# Designing a minibinder for a Mycobacteriales acyl-CoA thioesterase

The target is an acyl-CoA thioesterase from Mycobacteriales.

Target sequence: MTRASIRIERVVDWQDTDAAGHYHHSTIIRWVEAAESALYEQLGCLHLFGVVPRIKYDVEYSERLWHQDLVHVELTVSRIGTSSLTFEFRVDRDETIAATGTLTVVHTDGARGGSSPWPEHIRAGFETGERQQPVTQTNTTN

Starting binder sequence: MRVRKYTLEEIAEAVRRLGESVEYSEGDSVTFFFRSKRGNRVTVEVEEVHGRRFVYVARDIDGVEGLRSFYMDRVDLEEVLEDIAELLRR

Predicted complex (target, then binder):
Amino acid sequence: MTRASIRIERVVDWQDTDAAGHYHHSTIIRWVEAAESALYEQLGCLHLFGVVPRIKYDVEYSERLWHQDLVHVELTVSRIGTSSLTFEFRVDRDETIAATGTLTVVHTDGARGGSSPWPEHIRAGFETGERQQPVTQTNTTN
Amino acid sequence: MRVRKYTLEEIAEAVRRLGESVEYSEGDSVTFFFRSKRGNRVTVEVEEVHGRRFVYVARDIDGVEGLRSFYMDRVDLEEVLEDIAELLRR
């Protein structure tokens, strides 16, 4: 059983770091959210971005990152609740872990809505890592 | 099910009750400087920005730095307090 995951690449830009060469706390979440968007597209559920508000973000820093470092961001679905989803992520520079953490989001019934269970095909996509189709059968024959 | 919304002051008071800390307040932000059971640094900032409340927890546990953010419109306060209390036991 292989949960949904994705790996993306980033180059550390000047705006990603402070004057001491440490990256801003917002840098990791921006990269994680780029990976999240790419994963939703891979699974055919990009529309989720408007209905998955964040509830918790956690990061642990292991190494500093510097301008022009090449990093990879791996994002993996680690827990699928009834209405929530937790990603685990790691940021690697070469073969060294620079940061790890989690992002938890909740599925909502519209942008202003309360929590709402994941549709079955969406949940299956998270569980399998494979694009799933909603039940969309029209009564059509040629 | 709805998560109860808490004011900045309600959240800050709940955090204050977790243990001894040094406080710093500025504008719509209250920061608590805690030491964990083993003397590790745990800093909690309770902030209101444009009517939304956030809790940021910066930690330095045995030299390993981390940051945790809670989006208080969507998370139960008791869960946030327990997460912080766990850090304070380390």

All structures and outcomes here are computed predictions, not measurements.

## The strand beside target Asp58 and Glu60

What do the binder changes V64R and R68E do, given that Val64 rests against target Glu60, and Arg68 forms a salt bridge with target Asp58 close to target Lys56? The modelled interaction gets much weaker, with no reliable placement of the binder. Glu68 probably repels the aspartate that arginine attracted, though V64R may contribute.

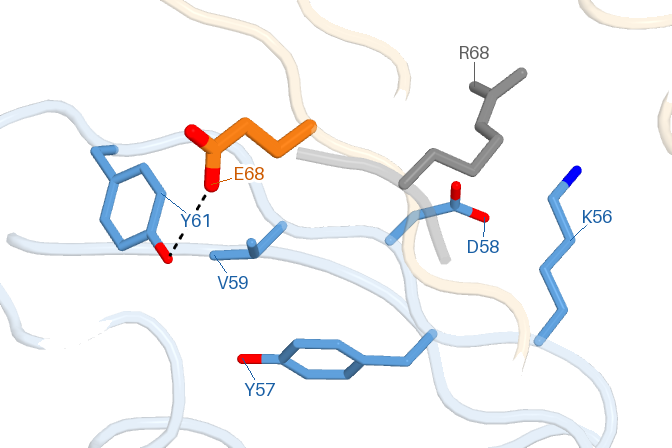
R68E near target Lys56 and Asp58, with the old side chain gray, the new one orange and target residues blue. These views use one predicted model apiece and draw its polar contacts as dashes; only those that persist from model to model count as bonds in the text.

Binder Arg59 forms salt bridges with target Asp58 and Glu60, while binder Glu65 shares a backbone hydrogen bond with target Tyr61. How do R59D and E65D fare? They come out far behind the start in the prediction, and the complex is uncertain. A likely cause is that Asp59 brings negative charge to an already acidic patch.

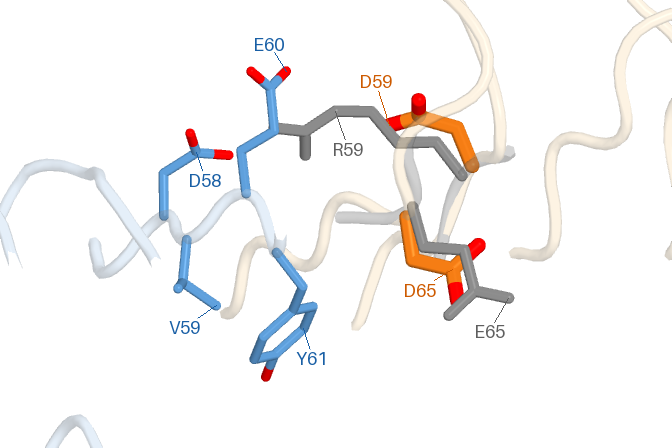
E65D and R59D, laid onto the earlier design's pose, beside target Asp58, Glu60 and Tyr61.

What if R59M replaces that same arginine while R74P replaces Arg74, which touches target Pro53 and Ile55 and hydrogen-bonds to the backbone of target Gly113? This variant is predicted to bind far more weakly, and its position is unresolved. Methionine cannot form salt bridges, and proline may distort the binder's loop, so either could be responsible.

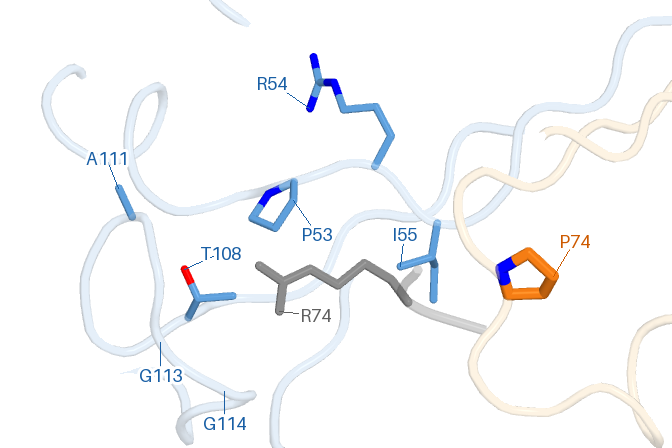
R74P, laid onto the earlier design's pose, near target Pro53, Ile55 and Gly113.

Binder Leu67 touches target His25 and pairs its backbone with target Val59, as binder Glu65 does with target Tyr61. What follows from E65D and L67P? The pair is computed to be strongly unfavorable, leaving no trustworthy arrangement to inspect. Proline lacks the amide hydrogen used in strand pairing, which makes it the likelier cause.

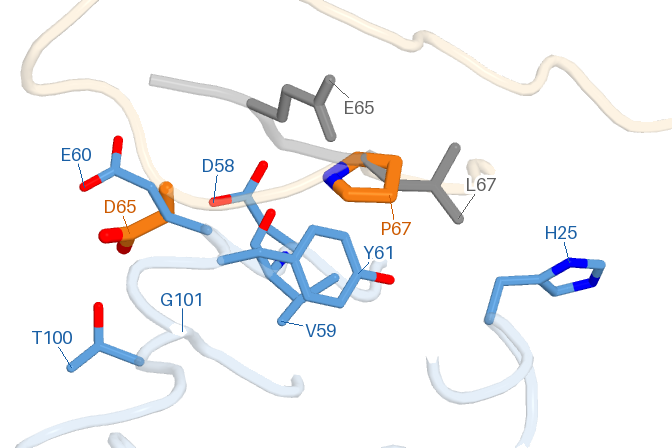
L67P and E65D, laid onto the earlier design's pose, with target His25, Val59 and Tyr61.

How about R59V, at the arginine bridging target Asp58 and Glu60, with G66Y, at a glycine that only grazes target Val59, Glu60 and Tyr61? The modelled interaction weakens sharply, and the start remains the best design so far. No dependable complex emerges, perhaps because the salt bridges are gone or because tyrosine has too little room.

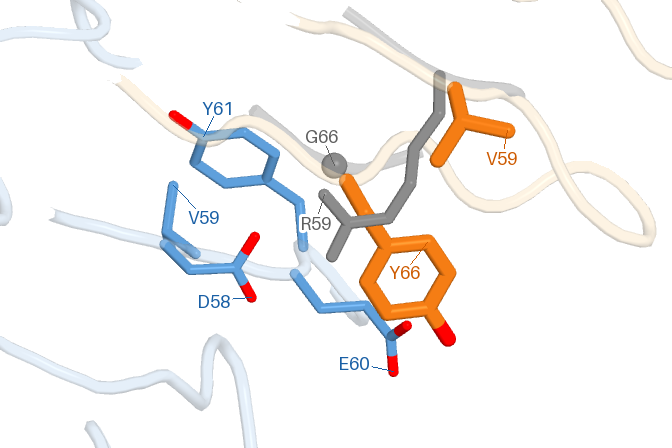
G66Y and R59V, laid onto the earlier design's pose, along target Asp58 to Tyr61.

## Around target Tyr57 and Pro53

Binder Arg68 lies against target Lys56 and Asp58, and binder Ser69 both touches target Tyr57 and pairs with its backbone. What happens with R68W and S69I? The variant is predicted to bind far more tightly and becomes the best design so far.

Trp68 lies against the same target residues, with a hydrogen bond to Asp58. Ile69 keeps the serine's contacts, and binder Val75 now reaches target Ile55. Isoleucine branches at its beta carbon, a shape that favors strands, and offers the tyrosine more nonpolar surface. Removing a positive charge beside target Lys56 could also help, and this trial cannot separate the effects.

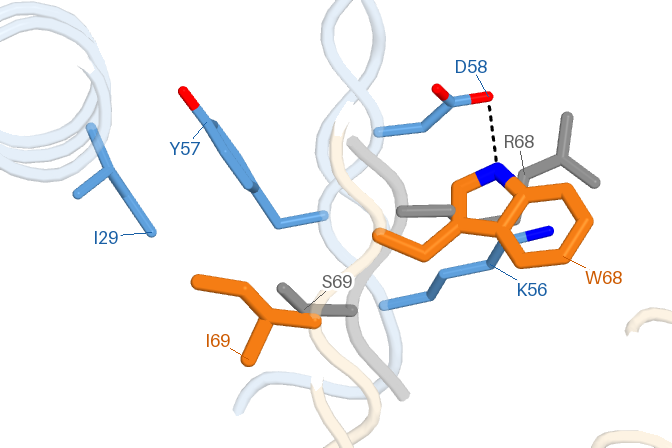
R68W and S69I with target Ile29, Lys56, Tyr57 and Asp58.

In this design, binder Arg74 touches target Pro53 and bonds to the backbone of target Gly113. What if R74F replaces it, while W68R swaps the tryptophan on target Lys56 and Asp58 back to arginine? The modelled interaction gets stronger, so the best design so far now carries Arg68, Ile69 and Phe74.

Arg68 regains its salt bridge with target Asp58, and Phe74 settles against target Pro53, Val106 and Thr108. Binder Val75 leaves target Ile55, and binder Asp83 loses its salt bridge with target Lys56. An aromatic ring plausibly suits this largely nonpolar patch, although the restored arginine may share the credit. Tryptophan is evidently not required at position 68.

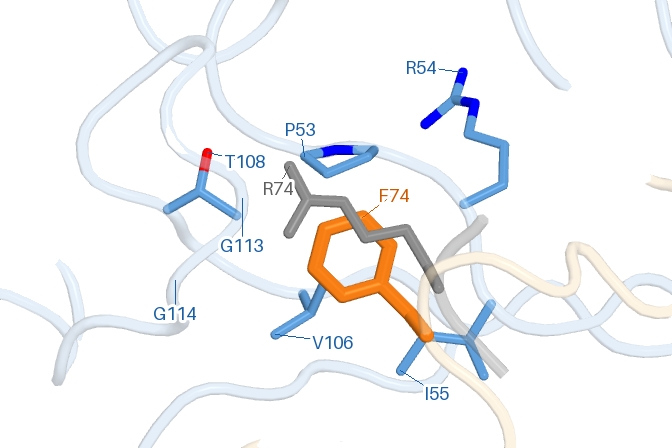
R74F among target Pro53, Val106, Thr108 and Gly113.

Binder Gly66 skims target Val59 to Tyr61, and binder Phe70 leans on target Lys56. Where do G66I and F70R lead? They come out far behind the best design so far, with no clear predicted placement. Arg70 may repel the lysine, and isoleucine, like tyrosine earlier, may crowd position 66.

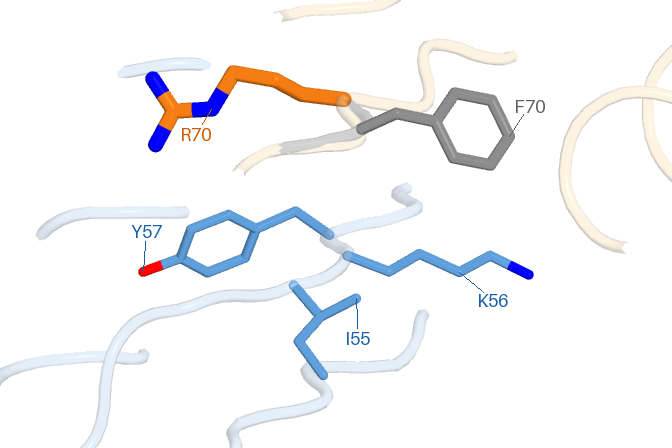
F70R beside target Ile55, Lys56 and Tyr57.

Binder Tyr71 lies along target Arg54, Ile55 and Lys56, pairing its backbone with Ile55, while binder Phe74 covers target Pro53, Val106 and Thr108. What do Y71W and F74T bring? Predicted binding is about the same, and neither change is carried forward.

Trp71 keeps the backbone bond and extends to target Ile29 and Tyr57. Thr74 touches target Pro53, Arg54, Ile55 and Val106 and hydrogen-bonds to the Arg54 backbone. The contacts of binder Val75 and Asp83 also return. These gains may offset the loss of the phenylalanine ring, or each change may simply be neutral.

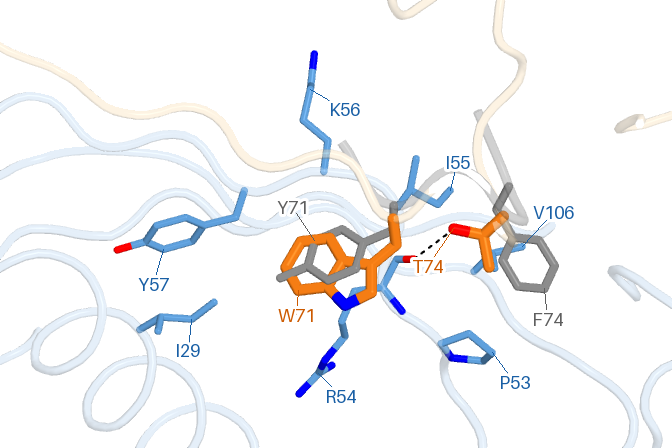
Y71W and F74T with target Ile29, Pro53, Arg54, Tyr57 and Val106.

What comes of V64R, where valine touches target Glu60, together with I69L, where isoleucine sits against target Tyr57? The combination is computed to be highly unfavorable. Yet Arg64 gains a salt bridge with target Glu60, and Leu69 keeps the isoleucine's contacts. Binder Phe74 slips off target Thr108, but the contacts explain little. Leucine's weaker preference for strands may matter, as may Arg64, which was also part of an earlier setback.

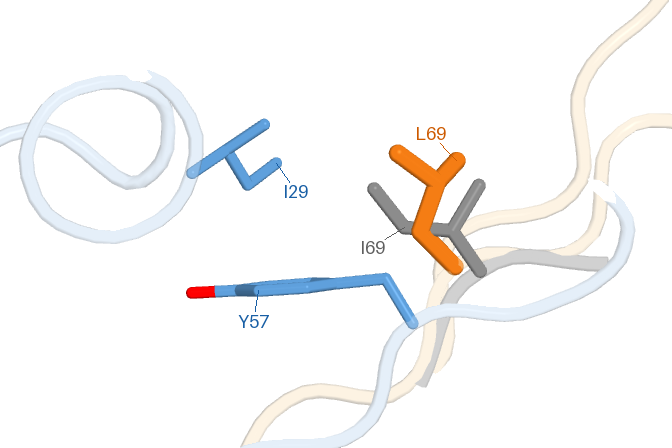
I69L next to target Ile29 and Tyr57.

## The paired strands and nearby target His25 and Ile29

In the best design so far, binder Leu67 pairs with the backbone of target Val59, and binder Glu79, on a helix, hardly reaches target Lys56. How does the design respond to L67F and E79F? It is predicted to bind much more weakly.

Phe67 spreads over target His25, Ile29, Val59 and Tyr61, while Phe79 stays at the margin. However, binder Arg68 and Tyr71 no longer rest on target Lys56, nor binder Ile69 on target Tyr57. The ring at 67 may gain its contacts at the expense of the fit farther along the strand.

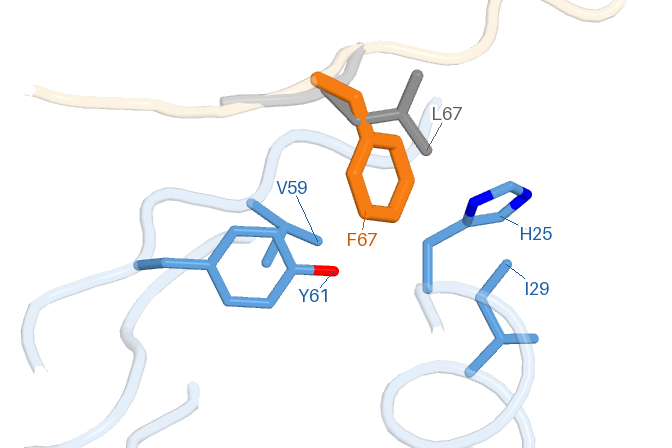
L67F among target His25, Ile29, Val59 and Tyr61.

What if Y71M and F74I replace the binder rings lying on target Arg54 to Lys56 and on target Pro53, Val106 and Thr108? The modelled interaction gets far weaker. Met71 keeps its backbone bond but otherwise touches only target Arg54, and Ile74 trades target Thr108 for Ile55. Since Trp71 with Thr74 held level, losing the ring at 71 is a plausible cause, though it is not isolated.

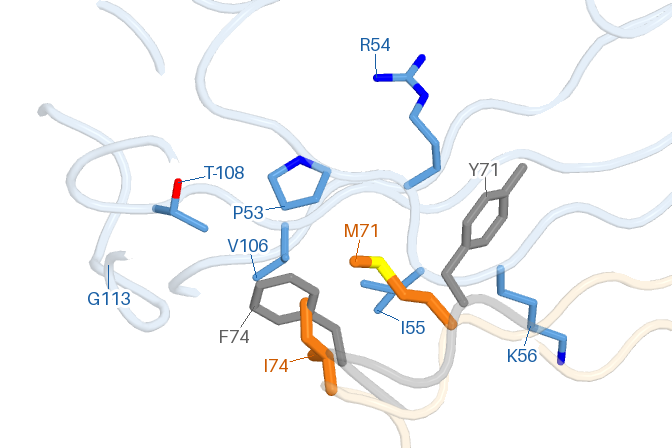
F74I and Y71M with target Pro53 to Lys56, Val106 and Thr108.

Binder Ile69 and Tyr71 make backbone hydrogen bonds with target Tyr57 and Ile55, respectively. What is the effect of I69P and Y71P? The variant falls far behind in the prediction and cannot be placed with confidence. Prolines cannot donate backbone hydrogen bonds, so they probably break the pairing between the strands.

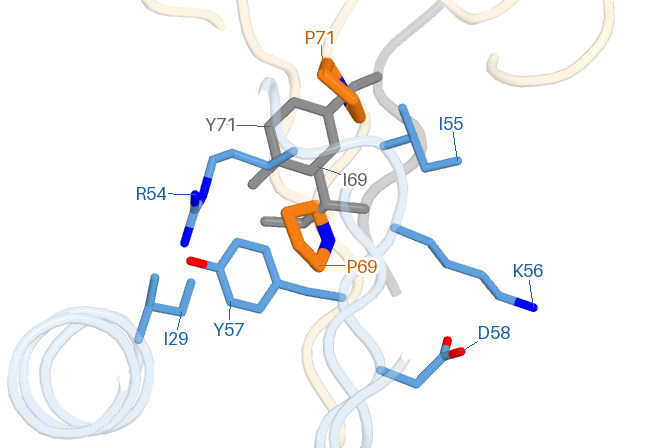
Y71P and I69P opposite target Ile55, Lys56 and Tyr57.

How do I69F, at the residue against target Tyr57, and E79W, at the one just brushing target Lys56, work together? They are computed to be very unfavorable. Phe69 adds contact with target Ile29, and Trp79 now lies on target Lys56, while binder Tyr71 loses touch with that lysine. The added bulk may displace the tyrosine, or phenylalanine may suit the strand less well than isoleucine.

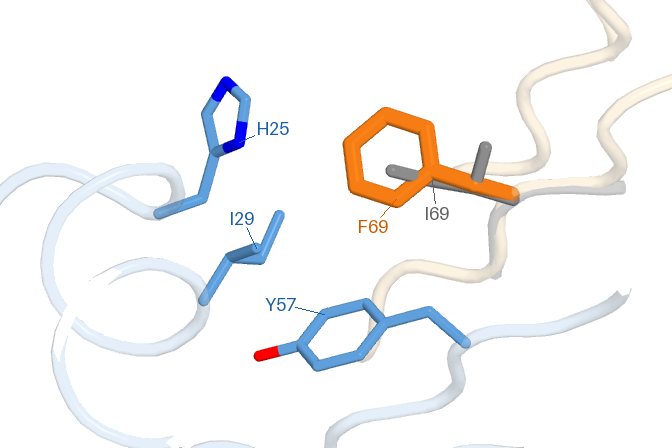
I69F near target His25, Ile29 and Tyr57.

Binder Leu67 pairs with target Val59, and binder Arg68 has its salt bridge to target Asp58. What results from L67R and R68E? Predicted binding is far weaker, and the binder shifts. Arg67 takes over the salt bridge, while Glu68 pairs with target Val59 and hydrogen-bonds to target His25 and Tyr61. Binder Arg59 loses its own bridge to Asp58. The strand appears to slide by one residue, perhaps to keep a positive charge facing the aspartate.

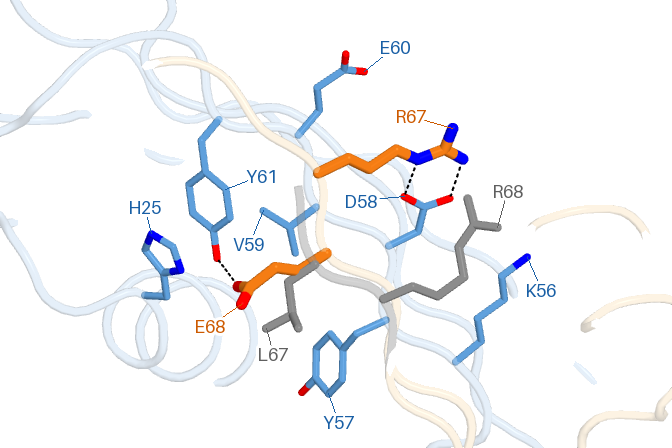
R68E and L67R with target His25, Asp58, Val59 and Tyr61.

What if I69F, at the contact with target Tyr57, comes with Y71V, at the ring spanning target Arg54 to Lys56? This design comes out far behind in the prediction. Phe69 again reaches target Ile29, but Val71 touches only target Ile55, and binder Phe74 loses target Thr108. Valine is probably too short to stand in for tyrosine, though Phe69 may also carry a cost.

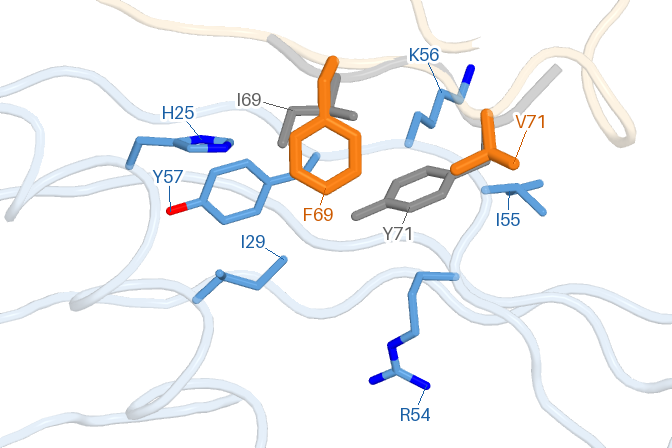
I69F and Y71V beside target Ile29, Arg54, Ile55 and Tyr57.

What do L67A and R68K do, where leucine pairs with target Val59 and arginine lies across target Lys56 and Asp58? The modelled interaction becomes much weaker. Ala67 keeps the backbone bond and Lys68 the salt bridge, though the latter no longer touches target Lys56. Such modest differences hardly account for the drop, but alanine's lower preference for strands and lysine's smaller charged group may both contribute.

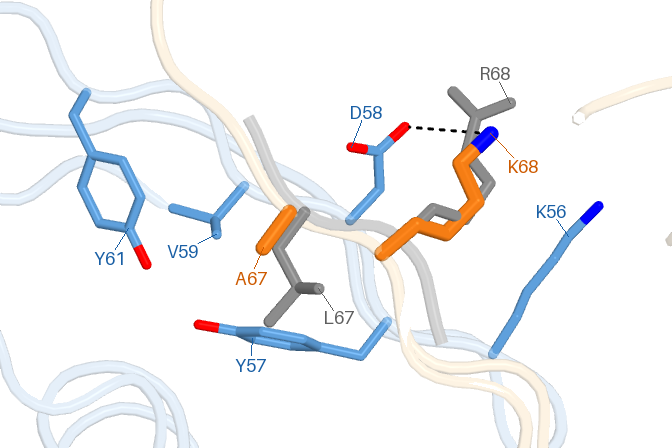
L67A and R68K with target Lys56, Asp58 and Val59.

## The whole interface

The best design overall differs from the start by S69I and R74F. It is predicted to bind far more tightly than the start, with a confidently modelled interface.

Final binder sequence: MRVRKYTLEEIAEAVRRLGESVEYSEGDSVTFFFRSKRGNRVTVEVEEVHGRRFVYVARDIDGVEGLRIFYMDFVDLEEVLEDIAELLRR

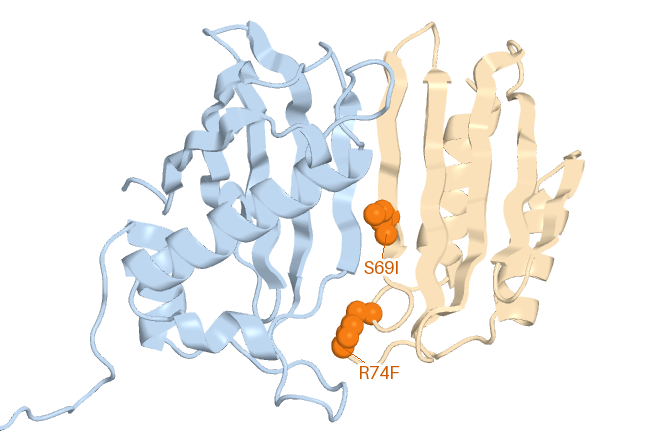
The whole final complex, with the target pale blue, the binder pale orange and the side chains that differ from the start as orange spheres.

The predictions favor a binder strand whose positions 65, 67, 69 and 71 pair with the backbone of target Tyr61, Val59, Tyr57 and Ile55. Because the changes came in pairs, the preferences at single positions are inferences.

Near acidic target Asp58 and Glu60, the favored binder has arginine at 59 and 68, with Val64, Gly66 and Leu67 between them. Tryptophan is also workable at 68. Farther along, it has beta-branched Ile69 against target Tyr57, Phe70 against target Lys56, an aromatic ring at 71, and Phe74 on target Pro53, Val106 and Thr108. Trp71 with Thr74 does about as well.

The predictions argue against proline in the pairing strand, acidic residues facing target Asp58, a positive charge at binder position 70, and bulky side chains that win new contacts while loosening those along the strand.